Reading an antibody interface on the NF-κB p105 death domain

The surface this antibody Fv covers is a proline-rich loop and the helices around it, on the death domain of human NF-κB p105 (UniProt P19838). It mixes nonpolar patches with charged side chains and exposed backbone. Every structure and outcome below is a computed prediction, with no measured affinity behind it.

Target sequence: QGDMKQLAEDVKLQLYKLLEIPDPDKNWATLAQKLGLGILNNAFRLSPAPSKTLMDNYEVSGGTVRELVEALRQMGYTEAIEVIQAAS

Starting Fv: VH: QVQLVESGGGVVQPGRSLRLSCAASGFTFSDYAMDWVRQAPGKGLEWVAKIWWDGSIKYHADSVKGRFTISRDNSKITLYLQMNSLRTEDTAVYYCARHWMGSDAFDIWGQGTLVTVSS VL: DIVMTQSPLSLTVTPGEPASISCRSSQSLLHKNGFNYLDWYLQKPGQSPQVLISYGSLRASGVPDRFSGSGSGTDFTLKISRVEAEDVGVYYCMQALKRPYTFGPGTKVDIR

Binder residues carry H: for the heavy chain or L: for the light chain, and target residues have no prefix. Numbering runs sequentially along each chain. Each design is compared with the parent sequence, meaning the best one so far.

Design 1 is H:M101→G, in CDR-H3. The methionine lies against E20, I21, P22, N27 and W28. After this edit, how well does the Fv bind?

Prediction: probably about as well as before, so the parent sequence stays. The glycine backbone hydrogen-bonds to W28 and the E20 backbone, and H:W100 reaches P48 and P50. These gains may offset the lost methionine packing and the hydrogen bonds that CDR-L1 gives up.

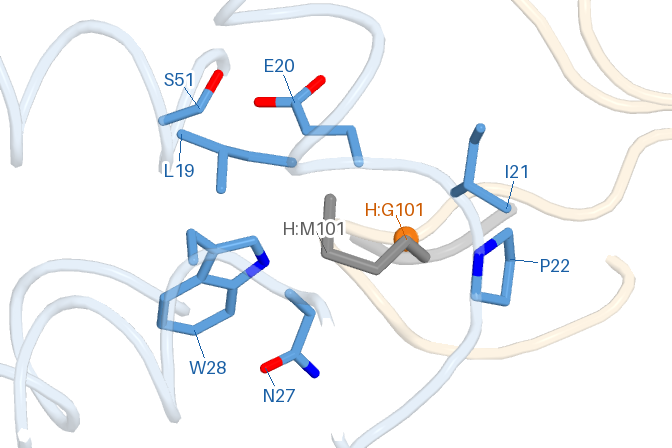
H:M101→G is shown near E20, I21, P22 and W28, with the old side chain in gray, the new residue in orange and target residues in blue. Dashes in these pictures mark polar contacts in a single prediction; only those that persist from model to model count as bonds in the text.

Design 2, H:M101→S, replaces the same methionine along the target loop. In which direction does affinity shift?

Prediction: upward; affinity likely rises slightly, and the edit is carried forward. Serine touches E20 and P22 and hydrogen-bonds to the E20 backbone through both its own backbone and its hydroxyl. That hydroxyl, absent from glycine and methionine, may supply the small advantage.

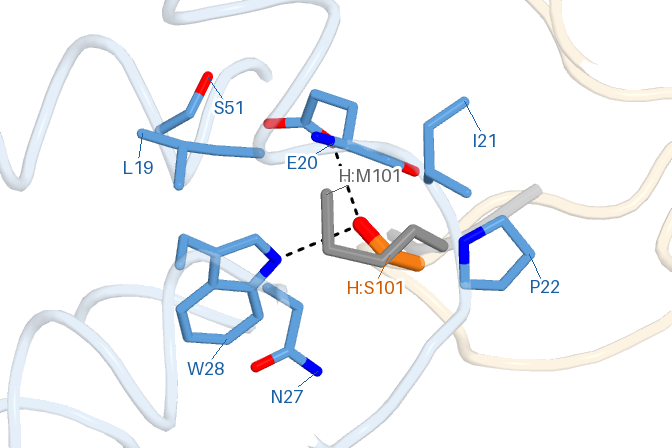
H:M101→S is shown with E20, I21, P22, N27 and W28.

Design 3 is H:K50→M/H:H99→L. The CDR-H2 lysine only grazes P22, while the CDR-H3 histidine rests on it. Is the interaction likely to be reinforced?

Prediction: no, likely left as is, and neither edit is kept. Both new side chains contact P22, but H:W52 loses Y77 and E79, and H:I57 also loses E79. Packing gained in one place may be cancelled in another.

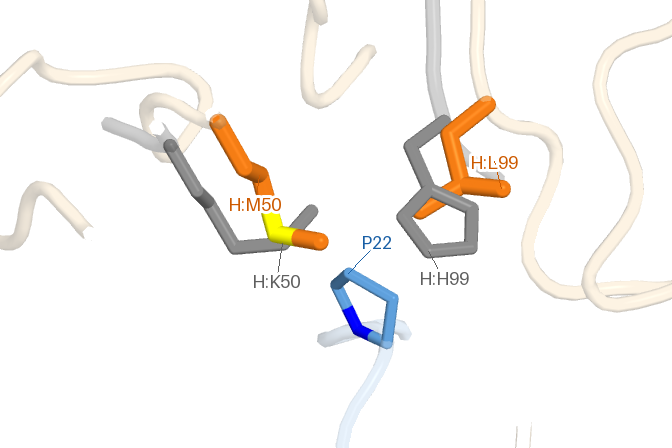
H:K50→M/H:H99→L is shown around P22.

Design 4 is H:W53→D, in CDR-H2. The tryptophan leans on K17 and I21. Does binding drop?

Prediction: yes, it likely drops sharply, and the parent sequence stands. The complex has no reliable modelled arrangement, so new contacts cannot be read. Plausibly, a short, negatively charged side chain is poorly suited beside nonpolar I21 and acidic E20.

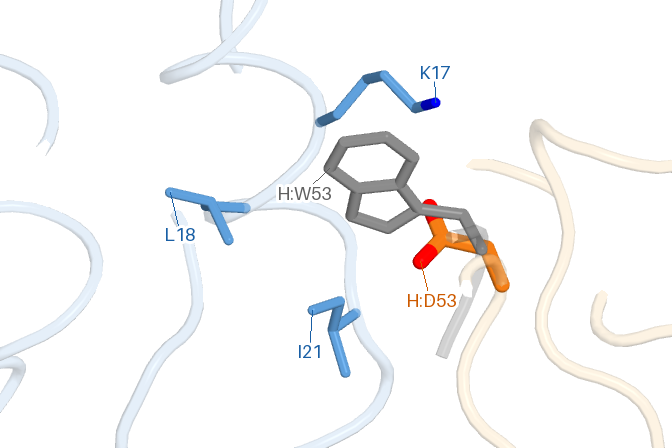
H:W53→D is shown with K17, L18 and I21.

Design 5 is L:Y37→F, in CDR-L1. The tyrosine sits against P24 and hydrogen-bonds to N27. How well does this variant bind?

Prediction: probably far less well than before, so tyrosine stays. The Fv can no longer be placed on the target with confidence. Since the edit removes only a hydroxyl, the bond to N27 appears to be an important anchor.

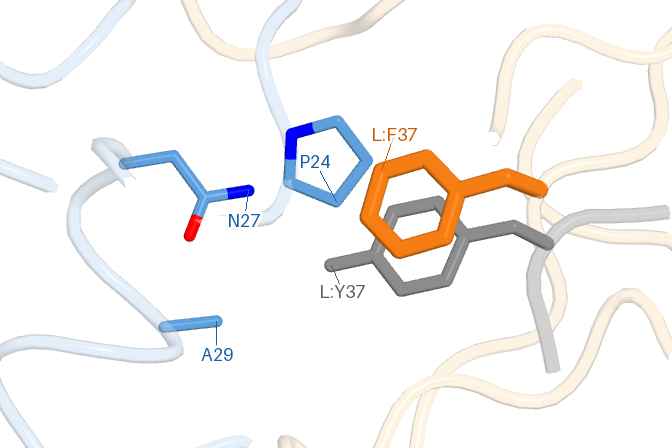
L:Y37→F is shown with P24, N27 and A29.

Design 6 is H:W53→Q/L:L58→S. The tryptophan covers K17 and I21, and the CDR-L2 leucine just brushes R45 and L46. Which way does affinity move?

Prediction: upward; affinity likely rises, and both edits enter the parent sequence. L:S58 hydrogen-bonds to R45, while H:Q53 sits only loosely by K17, E20 and I21. A polar partner for the arginine may help, though neither edit is tested alone. Heavy position 53 apparently can do without a ring, which points toward aspartate's charge or short reach as the trouble in design 4.

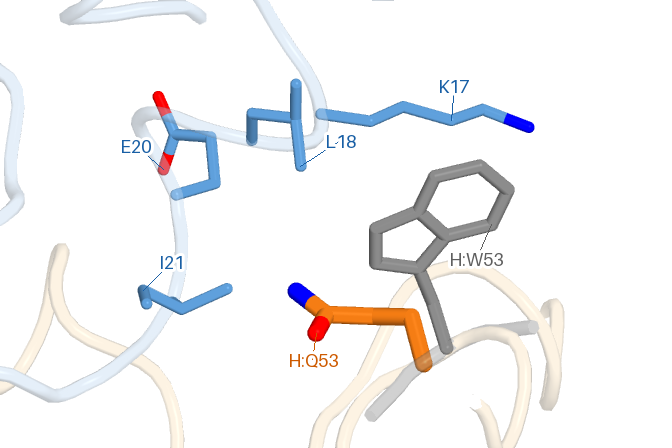
H:W53→Q is shown with K17, L18, E20 and I21.

Design 7 is H:D31→Q/L:H31→R. The CDR-H1 aspartate makes only marginal contact with K17 in this parent sequence. The CDR-L1 histidine lies against P24 and T30 and hydrogen-bonds to D25 and the P24 backbone. Do these edits reinforce the interaction?

Prediction: no, it is likely undermined severely, and both are dropped. No dependable binding geometry emerges. Arginine may be unable to reproduce the compact histidine's hydrogen bonds, but losing the negative charge near K17 could also contribute.

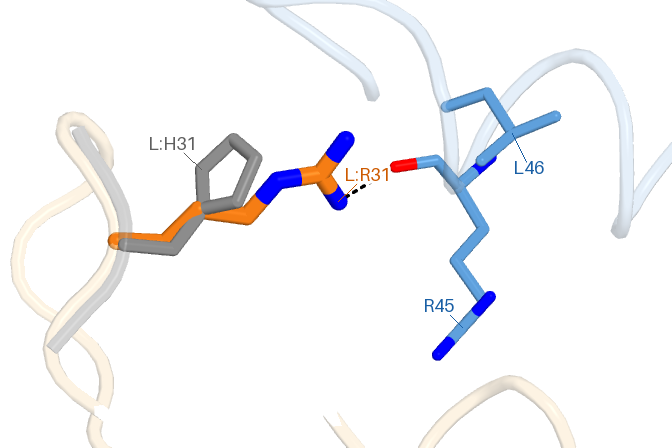
L:H31→R is shown with R45 and L46, the parent binder being overlaid on the variant's pose.

Design 8 is H:K50→N/H:H99→W. The lysine skims P22 and the histidine presses against it. Does binding drop in this variant?

Prediction: no, it likely climbs, and both edits are kept. Asparagine and tryptophan each meet P22, H:W52 gains L18, and H:Q53 engages K17 and the E20 backbone, although some contacts with P24 and W28 fade. A broad aromatic face suits a proline ring, which may be why this pair does what methionine and leucine do not. The credit cannot be divided between the edits.

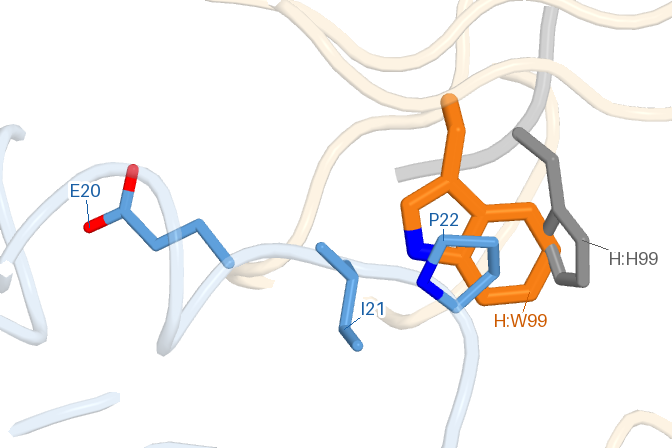
H:H99→W is shown with E20, I21 and P22.

Design 9 is H:D35→Y, in CDR-H1. The aspartate has no consistent contact with the target. After this edit, how well does the Fv bind?

Prediction: probably about as well as before, and the edit is set aside. Tyrosine reaches P22, but H:N50 loses that proline, and H:W52 trades L18 and Y77 for it. Contacts seem to be redistributed with no net benefit.

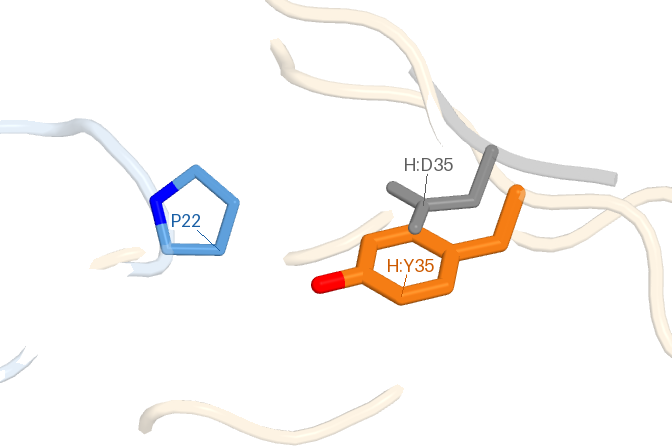
H:D35→Y is shown with P22.

Design 10, H:D35→R, reverses the charge of that same unengaged aspartate. In which direction does affinity shift?

Prediction: neither; affinity is likely unchanged, and the parent sequence stays. Arginine hardly reaches P22. H:W99 gains E20 and I21, while the salt bridge from H:D31 to K17 disappears, so the changes may balance.

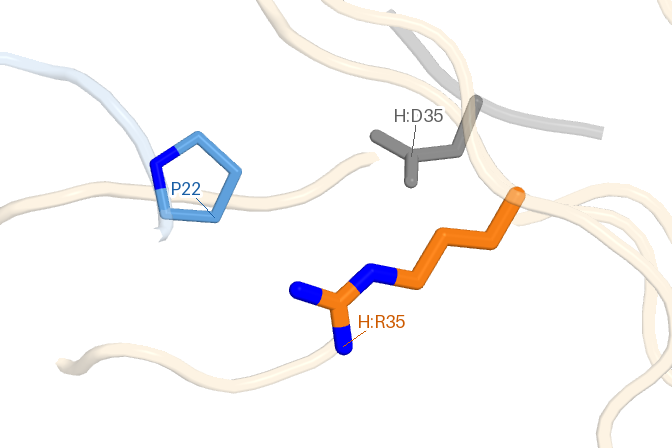
H:D35→R is shown with P22.

Design 11 is L:L97→W, in CDR-L3. The leucine is in only glancing contact with P24. Is the interaction likely to be reinforced?

Prediction: no, likely left as is, so leucine remains. Tryptophan engages P24 just as faintly, suggesting that its extra bulk finds no useful surface.

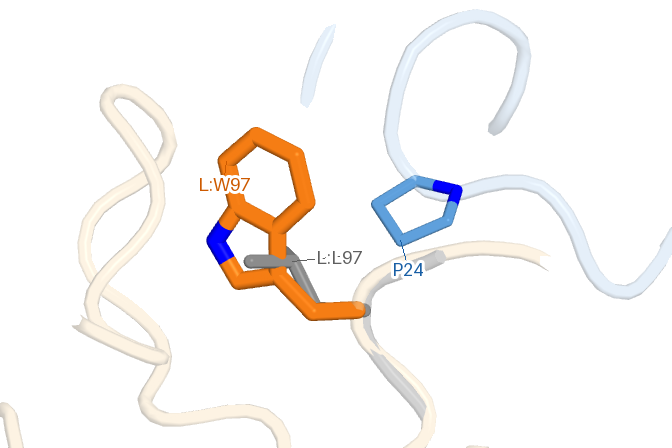
L:L97→W is shown with P24.

Design 12 is H:D35→F, again replacing the aspartate that lacks a steady target partner. Does binding drop?

Prediction: no, it likely climbs, and the edit is carried forward. Phenylalanine settles against P22, while H:N50 and L:Y101 cease to pack there and L:R99 loses a salt bridge to D23. A wholly nonpolar ring may suit this spot. Tyrosine also reaches P22, so its hydroxyl perhaps costs something in crowding or burial, though the contacts alone do not settle this.

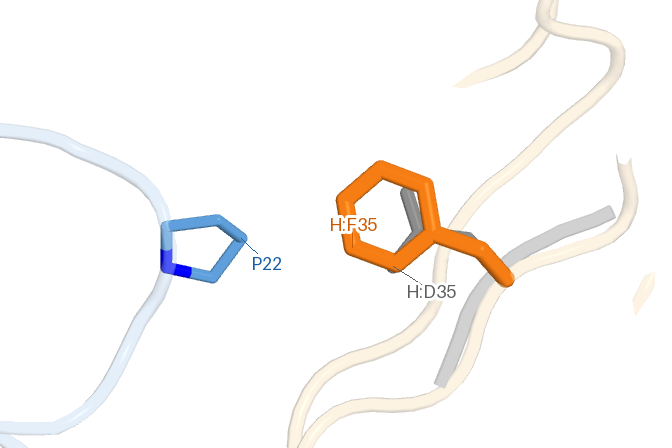
H:D35→F is shown with P22.

Design 13 is L:S58→Y/L:L97→I. The serine hydrogen-bonds to R45, and the leucine grazes P24. How well does this variant bind?

Prediction: probably about as well as before, and neither edit is adopted. Tyrosine lies along R45 and hydrogen-bonds to N42, apparently a fair exchange for the serine's bond. Isoleucine stays at the fringe of P24.

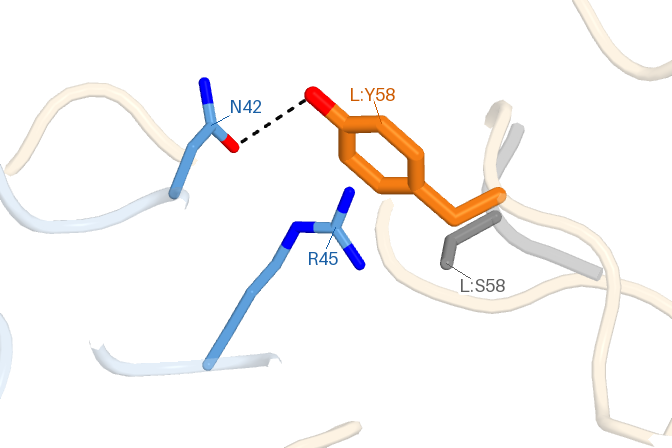
L:S58→Y is shown with N42 and R45.

Design 14 is H:F35→I/H:Q53→Y. The phenylalanine rests on P22, and the glutamine contacts K17 and hydrogen-bonds to the backbones of K17 and E20. Which way does affinity move?

Prediction: downward; affinity likely drops, and the parent sequence is retained. Isoleucine makes no lasting target contact, and tyrosine lies against K17 and L18 without glutamine's hydrogen bonds. Either loss, or both, could account for the decline.

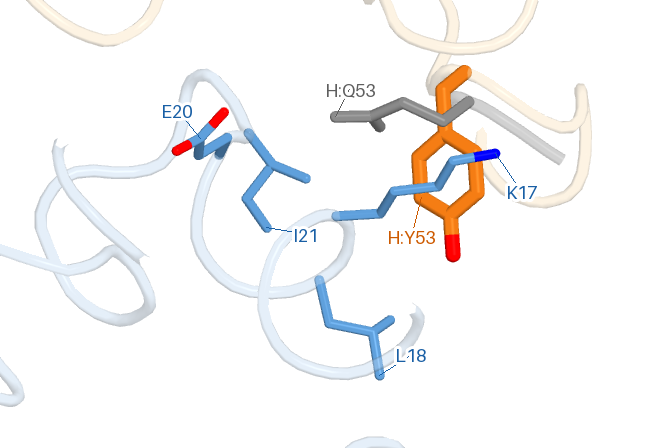
H:Q53→Y is shown with K17, L18, E20 and I21.

The best overall is design 12, which carries H:D35→F/H:K50→N/H:W53→Q/H:H99→W/H:M101→S/L:L58→S. It is predicted to bind far better than the starting Fv, and its interface is modelled with confidence.

Final Fv: VH: QVQLVESGGGVVQPGRSLRLSCAASGFTFSDYAMFWVRQAPGKGLEWVANIWQDGSIKYHADSVKGRFTISRDNSKITLYLQMNSLRTEDTAVYYCARWWSGSDAFDIWGQGTLVTVSS VL: DIVMTQSPLSLTVTPGEPASISCRSSQSLLHKNGFNYLDWYLQKPGQSPQVLISYGSSRASGVPDRFSGSGSGTDFTLKISRVEAEDVGVYYCMQALKRPYTFGPGTKVDIR

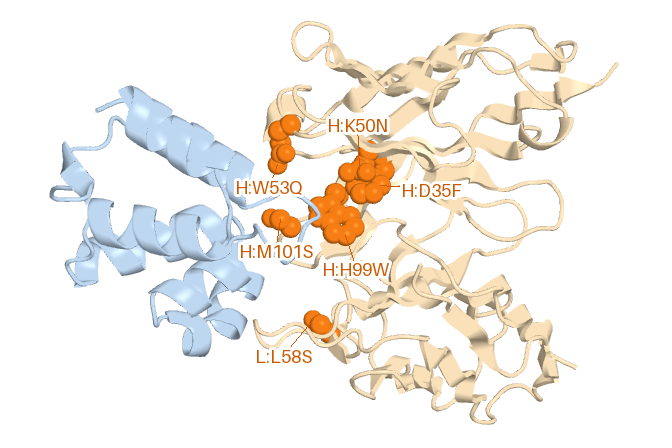
The whole final complex is shown with the target in pale blue, the binder in pale orange and the side chains that differ from the start as orange spheres.

For this target, the predictions favor nonpolar surfaces around P22, with phenylalanine at H:35 and tryptophan at H:99, the latter accompanied by asparagine at H:50. Other aromatic residues spread the interface outward: H:W52 over L18, I21, Y77 and E79, H:W100 over P48 and P50, and L:F35 over W28, A29, N41 and R45.

Around that packing, they favor well-placed hydrogen bonds: the L:Y37 hydroxyl to N27, a small serine at H:101 to E20 and, on the evidence of paired edits, L:H31 to D25 and glutamine at H:53 to the K17 and E20 backbones. Serine or tyrosine at L:58 can serve R45, while extra bulk at L:97 offers no predicted gain. The predictions argue against removing the L:Y37 hydroxyl, putting aspartate at H:53, and making the paired edits H:D31→Q/L:H31→R or H:F35→I/H:Q53→Y.